The starting design was an antibody Fv directed at the Spaetzle domain of Drosophila melanogaster protein spaetzle.

Target sequence: FLCRSIRKLVYPKKGLRADDTWQLIVNNDEYKQAIQIEECEGADQPCDFAANFPQSYNPICKQHYTQQTLASIKSDGELDVVQNSFKIPSCCKCA

Starting design: VH: QVQLVQSGAEVKKPGASVKVSCKAFGYLFTNETFHWVRQAPGQGLEWVGWIKYDSGETNYAQKFQGRVTMTRDTSISTAYMELSRLRSDDTAVYYCARDHPYSDDDDIWGQGTMVTVSS VL: DIQMTQSPSSVSASVGDRVTIACRASESVSLYLNWYQQRPGKAPQLLIYAVFFLHSGVPSRFSGSGSGTDFTLTINSLQPEDFATYYCQQDLYNSPTFGGGTKLEIK

Computed backbone of the complex, before any changes:
Amino acid sequence: FLCRSIRKLVYPKKGLRADDTWQLIVNNDEYKQAIQIEECEGADQPCDFAANFPQSYNPICKQHYTQQTLASIKSDGELDVVQNSFKIPSCCKCA
Amino acid sequence: QVQLVQSGAEVKKPGASVKVSCKAFGYLFTNETFHWVRQAPGQGLEWVGWIKYDSGETNYAQKFQGRVTMTRDTSISTAYMELSRLRSDDTAVYYCARDHPYSDDDDIWGQGTMVTVSS
Amino acid sequence: DIQMTQSPSSVSASVGDRVTIACRASESVSLYLNWYQQRPGKAPQLLIYAVFFLHSGVPSRFSGSGSGTDFTLTINSLQPEDFATYYCQQDLYNSPTFGGGTKLEIK
Repeated sequence: FLCRSIRKLVYPKKGLRADDTWQLIVNNDEYKQAIQIEECEGADQPCDFAANFPQSYNPICKQHYTQQTLASIKSDGELDVVQNSFKIPSCCKCA
Repeated sequence: QVQLVQSGAEVKKPGASVKVSCKAFGYLFTNETFHWVRQAPGQGLEWVGWIKYDSGETNYAQKFQGRVTMTRDTSISTAYMELSRLRSDDTAVYYCARDHPYSDDDDIWGQGTMVTVSS
Repeated sequence: DIQMTQSPSSVSASVGDRVTIACRASESVSLYLNWYQQRPGKAPQLLIYAVFFLHSGVPSRFSGSGSGTDFTLTINSLQPEDFATYYCQQDLYNSPTFGGGTKLEIK
């Protein structure tokens, strides 16, 4: 690997939308929403084996995201469960 | 897993500044938000503000606008809160707390830093 | 800022009692309301999130209710470890504010 990462299964209580606003995610004993995430161990740190890159190039580990739809709770005064798209950590790449 | 360790107690005179640090031990600083919350002796909790660890974006409570500056140093996994023009009613324990939207251990607080402002 | 008002400010109770703590927001916070427990000399700990949902490891004698502006924490059958200070906290728009706290003391 050029960038180390951790994969884990989580049951999140909240999430970030693509516009960086956050909303509550439904997760309780009766309704469970598991997601698999992959996060950089050293985001924005130099990639492993950097000596193999051209001298003028200093790549760093970057966190990448994907979108996933989850049941959430509206924040605009309505008390309904809705489906929303959340920005989920998906992989860690050398760039 | 993640542990927050804050800098030690500080005694300051009115008009001075204090800078409290909060060092994270462990991994995963993507989408981290560090909150600062204070508590005067015998009083309730008061939110001071937050800083997004990756971008450095901040949001401060209205009461602290113009007196507080939050920063971070990603090379040493540390968040900072600096409060200026101290007065006696700034005497409090200052907590940092990390917030990670996709983590099961989403209730992580530092041990607190006592800041005493007296003449 | 959204102001949070807790009542009562303190309550004396005995082991086995049922206690109810109220929290009111100055404007609707939907279900973006959390409860924290703080024992003397310790940092606060999350107890309930999103009005209803117990944080991991929190006993079922704790429950929350409400929506919008009026919220309630209920503790059924108090235990010795429940004597602490309780805070409500709104986090709508990720700009949290806390209630003034309710100190629960042994009678």

All structures and outcomes described here were predicted by computation, and none was measured. Numbering is sequential along each chain. Binder residues are marked HC (heavy chain) or LC (light chain), and unmarked residues are the target's.

The third HC loop placed HC Y102 against I35, I88 and P89, while HC D99 and HC D106 formed salt bridges with K14 and K13, respectively. The first HC loop reached I6, Q63 and Y65, and the LC covered L24, N28, I73 and L79.

## Trial 1

HC Y27→K/Y102→F and LC Y32→M/A50→L changed residues that touched, respectively, I6, the I88 patch, Q23 and L24. When introduced together, they were predicted to impair binding severely. The complex could not be modelled reliably, so contacts offered no explanation.

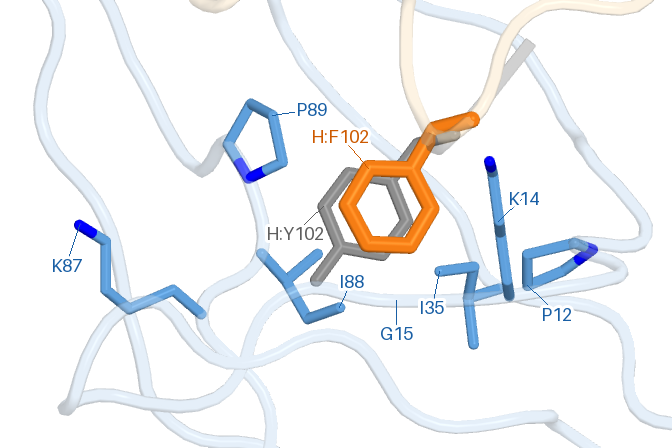
HC Y102→F near target I35, I88 and P89, with the old side chain gray, the new one orange and target residues blue. Each close-up shows one of several predicted models, with close polar atoms joined by dashes; the description keeps to bonds found in a majority of the models.

## Trial 2

LC Y32→W/F53→W enlarged two aromatics. The tyrosine had touched Q23, L24 and S75, and the phenylalanine N28. Judged against the starting design, the variant's predicted hold was firmer, and it became the current lead. LC W32 gave up a hydrogen bond to the L24 backbone but reached K14 and W22, while LC W53 added V26 and I73. The broader rings probably buried more surface.

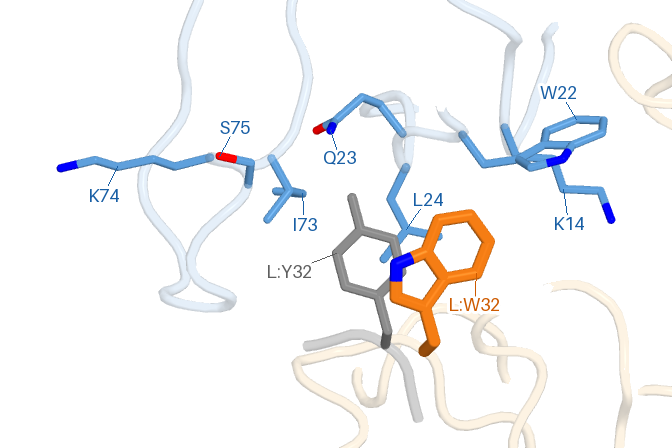
LC Y32→W beside target K14, W22, Q23 and L24.

## Trial 3

HC F34→I/Y102→F came with LC S30→D/W53→F. HC F34 had no lasting contact, HC Y102 hydrogen-bonded to the L16 and K87 backbones, LC S30 grazed D76, and LC W53 covered V26, N28 and I73. With these substitutions, the modelled hold was essentially unchanged, and they were not kept. HC F102 lost its hydrogen bonds and LC D30 gained one to the S75 backbone. Both new phenylalanines retained nonpolar contacts, which may have sufficed.

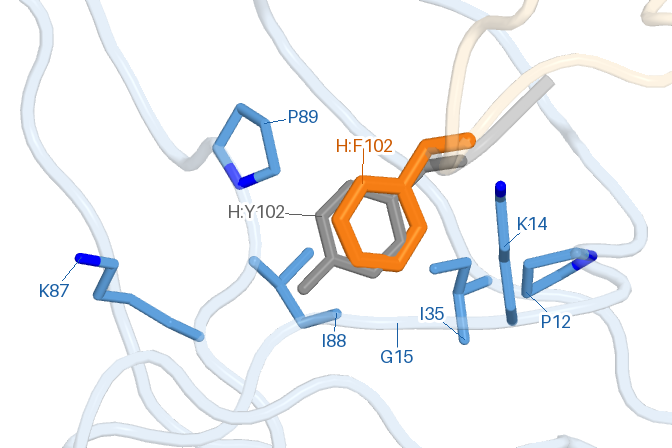
HC Y102→F among target P12, I35, I88 and P89.

## Trial 4

HC T30→H replaced a residue lying against C40 and A43, and LC L31→N one against I73 and L79. The pair seemed to leave predicted affinity lower. The histidine moved to Q63 and Y65, and the asparagine bonded to the E78 backbone. Losing the leucine's hydrophobic contacts was a plausible cost, though it was not tested alone.

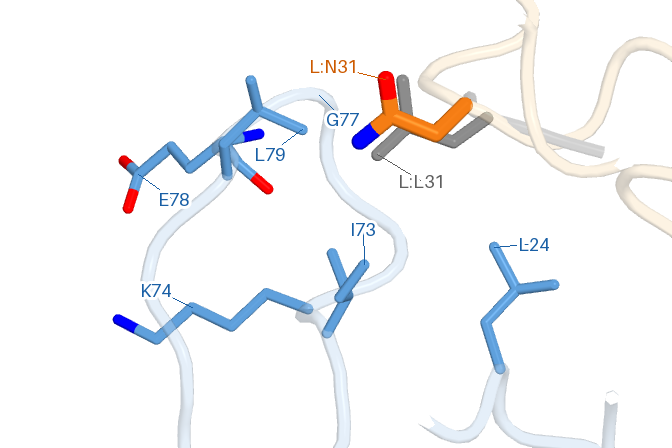
LC L31→N near target I73, E78 and L79.

## Trial 5

HC F29→L/D54→G/Y102→F was combined with LC W53→F. HC F29 had touched I6, K8 and E39, HC D54 nothing consistently, HC Y102 the I88 patch, and LC W53 the V26 patch. The set was expected to leave affinity about intact and was not adopted. HC L29 lost contact, while HC F102 and LC F53 reached V10 and L79, respectively, perhaps in compensation.

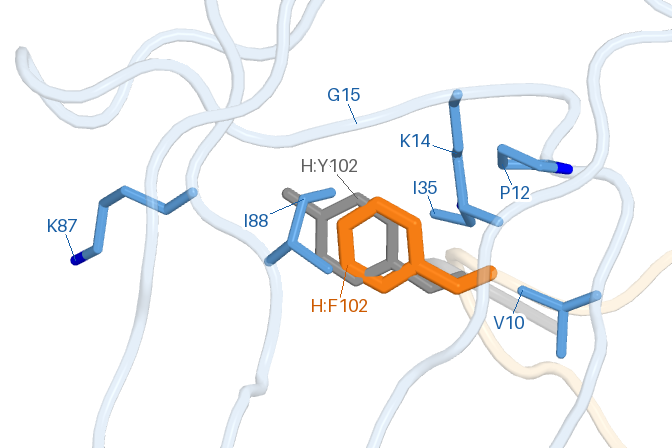
HC Y102→F beside target V10, P12, I35 and I88.

## Trial 6

HC T30→I changed the threonine beside C40 and A43. Introduced alone, it was predicted to improve binding slightly, and it joined the current lead. Isoleucine kept those neighbours and added G42 and Q63, while HC N31 gained hydrogen bonds to E39 and Y65. The larger branched side chain probably filled the site better.

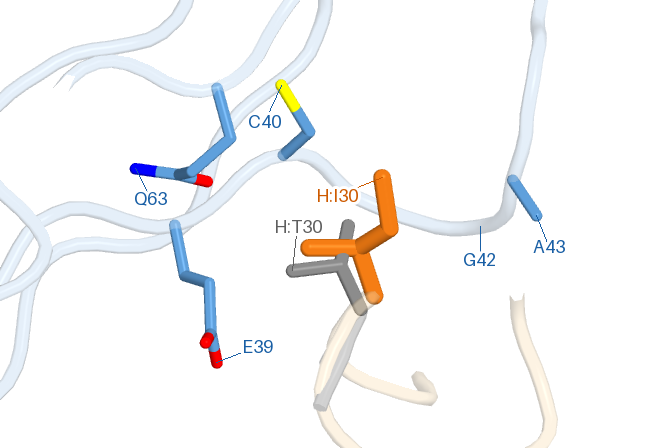
HC T30→I near target C40, G42, A43 and Q63.

## Trial 7

HC L28→N/H100→Y/Y102→F/D104→V altered residues that contacted, respectively, the G42 backbone, E39, the I88 patch and V10. Against the current lead, the variant's computed hold was firmer, and all four substitutions were carried forward. HC N28 and HC Y100 both hydrogen-bonded to E39, HC F102 stayed on its hydrophobic patch, and HC V104 lay against K8. Fuller engagement of E39 may have helped, but no single substitution could be credited.

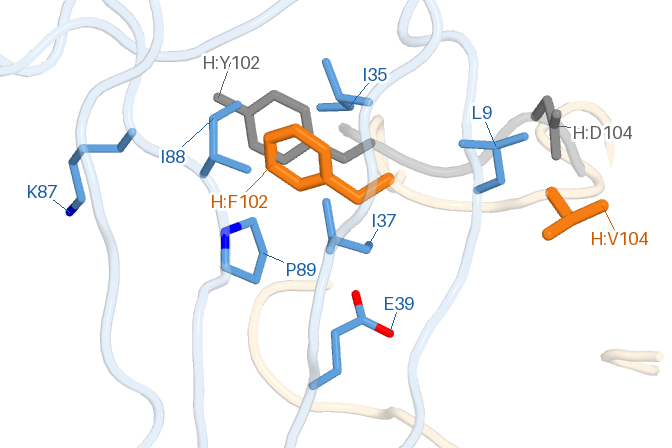
HC Y102→F/D104→V with target L9, I35, I37, E39 and I88.

## Trial 8

LC S30→E replaced a serine that hydrogen-bonded to the S75 backbone. With this substitution, the modelled hold loosened. Glutamate still bonded to S75, but no longer to its backbone. A long acidic side chain probably suited this loop poorly, given the neighbouring D76.

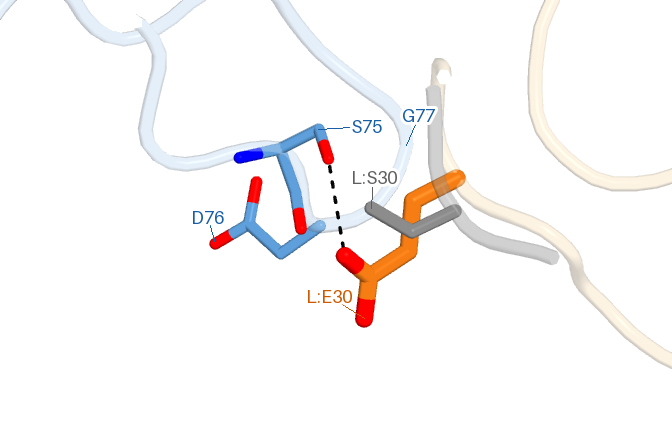
LC S30→E beside target S75, D76 and G77.

## Trial 9

LC W53→F/N94→G trimmed the ring on V26, N28 and I73 and removed a side chain that brushed W22. Predicted affinity seemed lower, though with some doubt. LC F53 kept those partners and added L79, which LC L31 lost, and LC G94 made no lasting contact. These changes gave no clear explanation.

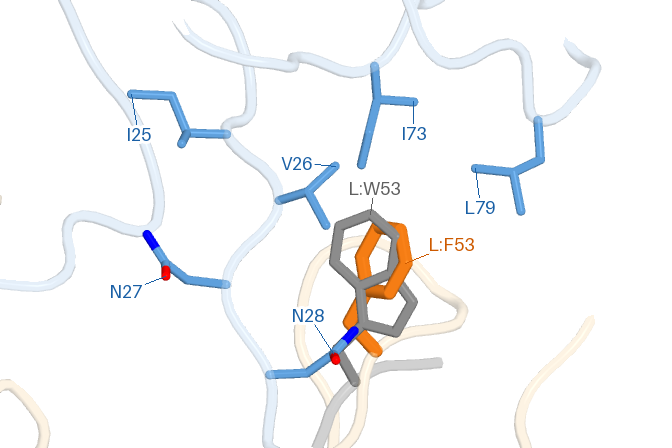
LC W53→F near target V26, N28, I73 and L79.

## Trial 10

HC T33→Y put a large ring where threonine had made no persistent contact. It was expected, tentatively, to lower affinity. The tyrosine reached W22, and HC N28 gained a bond to the C40 backbone, so the contacts did not account for the apparent decline.

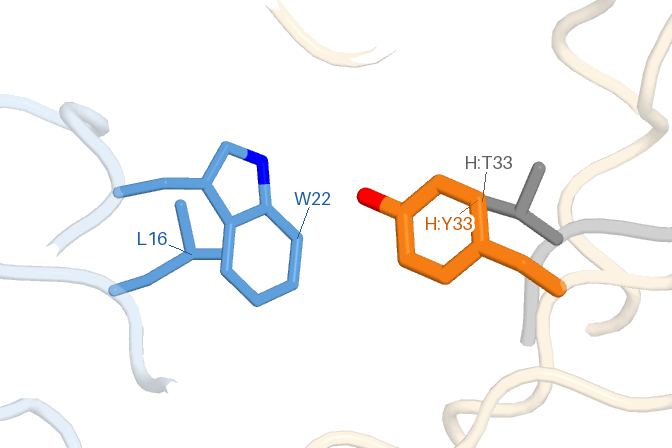
HC T33→Y near target L16 and W22.

## Trial 11

HC T33→Y returned alongside LC S30→E/F52→I/H55→K. The threonine had no regular partner, while the LC residues contacted S75, L79 and K13, respectively. Together, the substitutions were predicted to impair binding. HC Y33 met W22 and LC I52 kept L79, but LC E30 sat near D76 and LC K55 lost the hydrogen bond to K13. Like charges may have repelled at both sites.

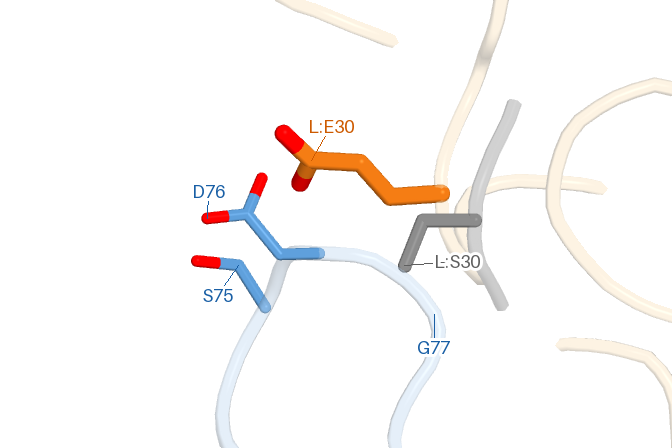
LC S30→E with target S75, D76 and G77.

## Trial 12

HC Y27→R replaced a ring resting on I6 and E41. Compared with the current lead, the variant's predicted hold was looser. Arginine formed a salt bridge with E39 but also approached K8. That repulsion and the lost ring contacts probably outweighed the new pairing.

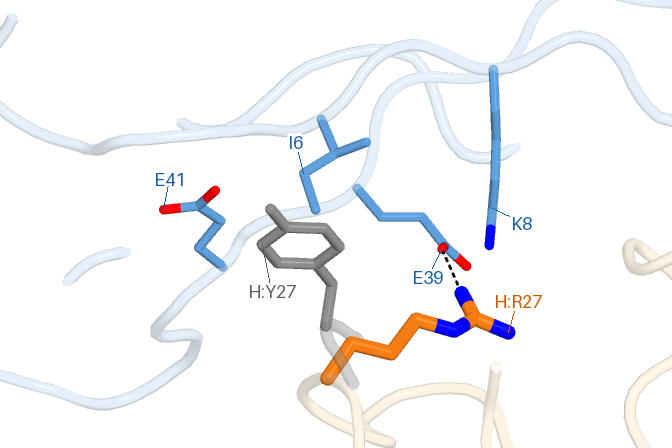
HC Y27→R among target I6, K8, E39 and E41.

## Trial 13

HC N28→L/I30→T restored two starting residues. The asparagine had bonded to E39, and the isoleucine had touched C40, A43 and Q63. With both reverted, the computed hold loosened. HC L28 only grazed C40 and E41, while HC T30 left C40 and bonded to Y65. Losing the E39 bond and some nonpolar bulk was a likely cause.

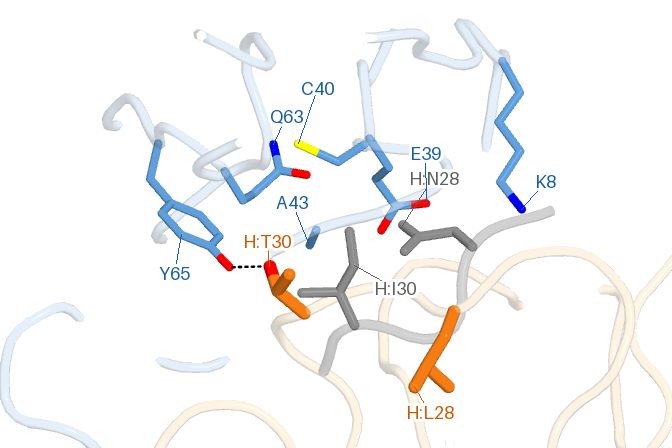
HC N28→L/I30→T near target E39, C40, A43, Q63 and Y65.

## Trial 14

LC Y49→L changed a framework residue that lay against K13 and hydrogen-bonded to the I25 and N27 backbones. It appeared to leave predicted affinity lower. Leucine kept the K13 contact but could not form those bonds, and the binder shifted on the target. The tyrosine hydroxyl had probably helped fix its orientation.

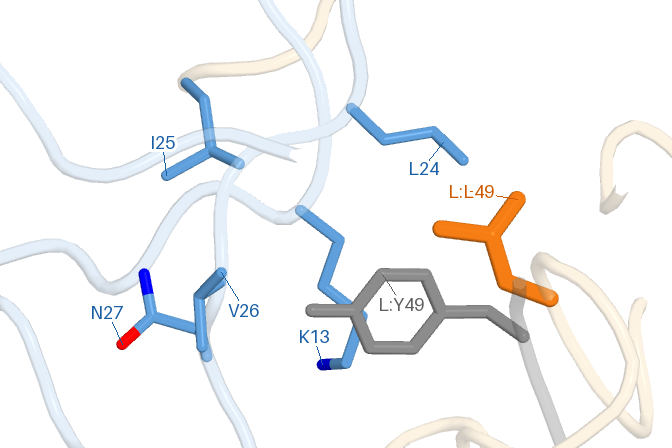
LC Y49→L beside target K13, I25 and N27.

## Trial 15

HC N28→L/V104→D and LC W32→Y/W53→F reverted residues that contacted, respectively, E39, K8, the W22 patch and the V26 patch. The set was expected to lower affinity sharply. The binder shifted, both HC residues made only glancing contact, and the smaller LC rings lost K14, W22 and V26. Weakening both chains' contacts at once may explain the size of the drop.

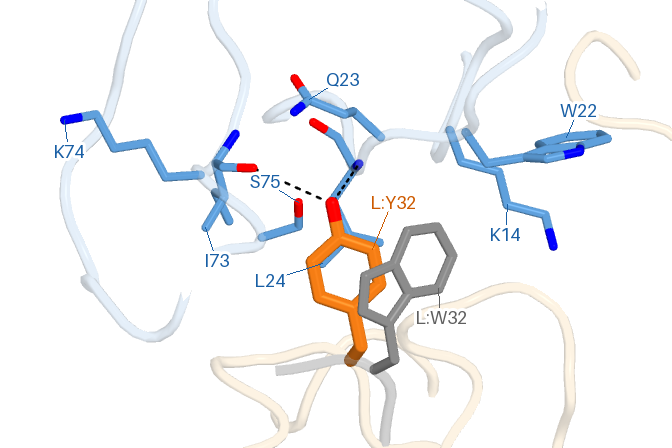
LC W32→Y near target K14, W22, L24 and S75.

## Trial 16

HC D106→Y replaced the salt-bridge partner of K13, and LC S30→H the serine bonded to the S75 backbone. When introduced into the current lead, the pair was predicted to impair binding. Tyrosine rested against K13 and histidine against D76. Simple contact was probably a poor exchange for the polar interactions, although the two effects were not separated.

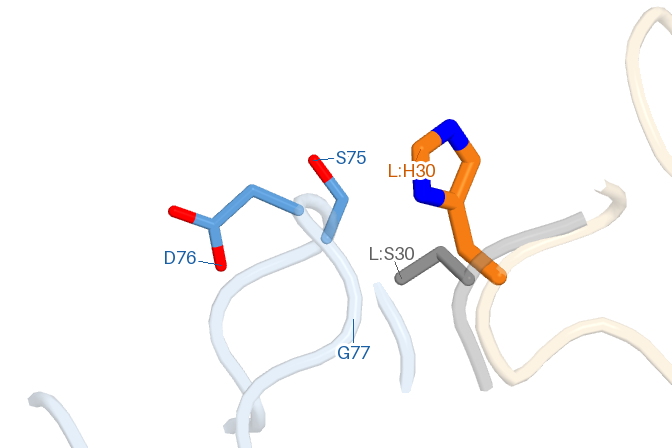
LC S30→H beside target S75, D76 and G77.

## Trial 17

HC I30→T and LC W32→Y reverted the isoleucine on C40, A43 and Q63 and the tryptophan on K14, W22, Q23 and L24. Relative to the current lead, the modelled hold was looser. Threonine touched E39 instead, and tyrosine bonded to the L24 and I73 backbones but lost K14, W22 and Q23. The new bonds apparently did not make up for the reduced packing.

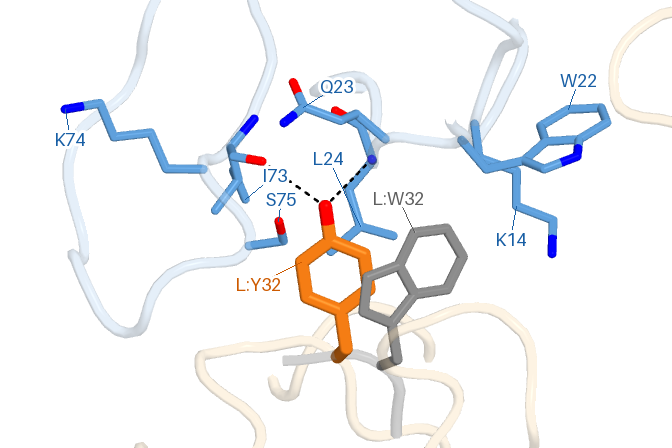
LC W32→Y among target K14, W22, L24 and I73.

## Trial 18

HC N31→S/V104→E and LC W53→F/H55→Q changed the partners of Y65, K8, the V26 patch and K13, respectively. With these substitutions, the predicted hold probably loosened. HC S31 and LC Q55 lost their positions' hydrogen bonds, HC E104 only skimmed L9, and LC F53 traded V26 for L79. Several small losses may have added up.

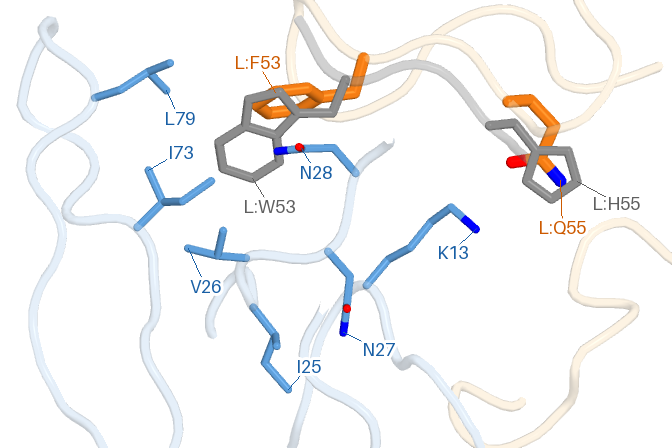
LC W53→F/H55→Q near target K13, V26, N28, I73 and L79.

## Trial 19

LC F52→W enlarged a ring lying on L79. It was expected to leave affinity roughly intact and was not retained. Tryptophan still touched only L79, suggesting that the extra surface had little to engage.

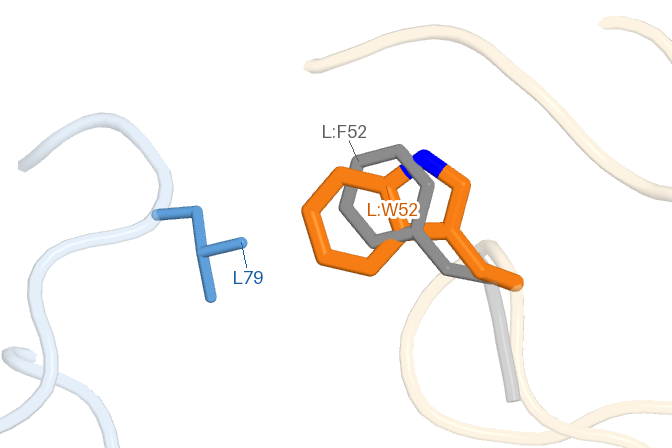
LC F52→W beside target L79.

## The resulting design

The best design was the one from trial 7, carrying HC L28→N/T30→I/H100→Y/Y102→F/D104→V and LC Y32→W/F53→W. It was predicted to bind far better than the start, with moderate confidence in the modelled interface.

Final sequence: VH: QVQLVQSGAEVKKPGASVKVSCKAFGYNFINETFHWVRQAPGQGLEWVGWIKYDSGETNYAQKFQGRVTMTRDTSISTAYMELSRLRSDDTAVYYCARDYPFSVDDDIWGQGTMVTVSS VL: DIQMTQSPSSVSASVGDRVTIACRASESVSLWLNWYQQRPGKAPQLLIYAVFWLHSGVPSRFSGSGSGTDFTLTINSLQPEDFATYYCQQDLYNSPTFGGGTKLEIK

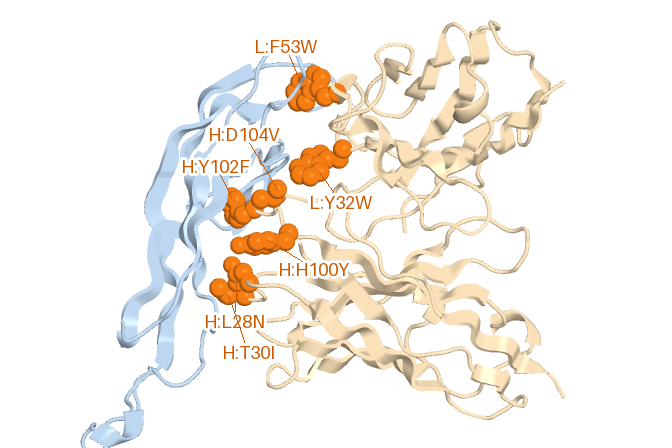
The whole final complex, with the target pale blue, the binder pale orange and side chains that differ from the start as orange spheres.

The predictions favored broad aromatic and nonpolar contact: tryptophan at LC 32 against W22 and L24, an aromatic at HC 102 against I35, I88 and P89, and isoleucine at HC 30 beside C40 and A43. Ring choice seemed flexible at LC 52 and HC 102, and the case for tryptophan over phenylalanine at LC 53 remained uncertain.

Around these patches, the favored design had well-matched polar partners. HC N28 and HC Y100 bonded to E39, HC D99 and LC D91 paired with K14, and HC D106 and LC H55 engaged K13. LC Y49 and the short LC S30 bonded to the target backbone.

Single substitutions argued against glutamate at LC 30 near D76, arginine at HC 27 near K8, leucine at LC 49 and, less certainly, tyrosine at HC 33. Combined substitutions also suggested keeping LC 31 and HC 104 nonpolar and preserving the salt bridge to K13.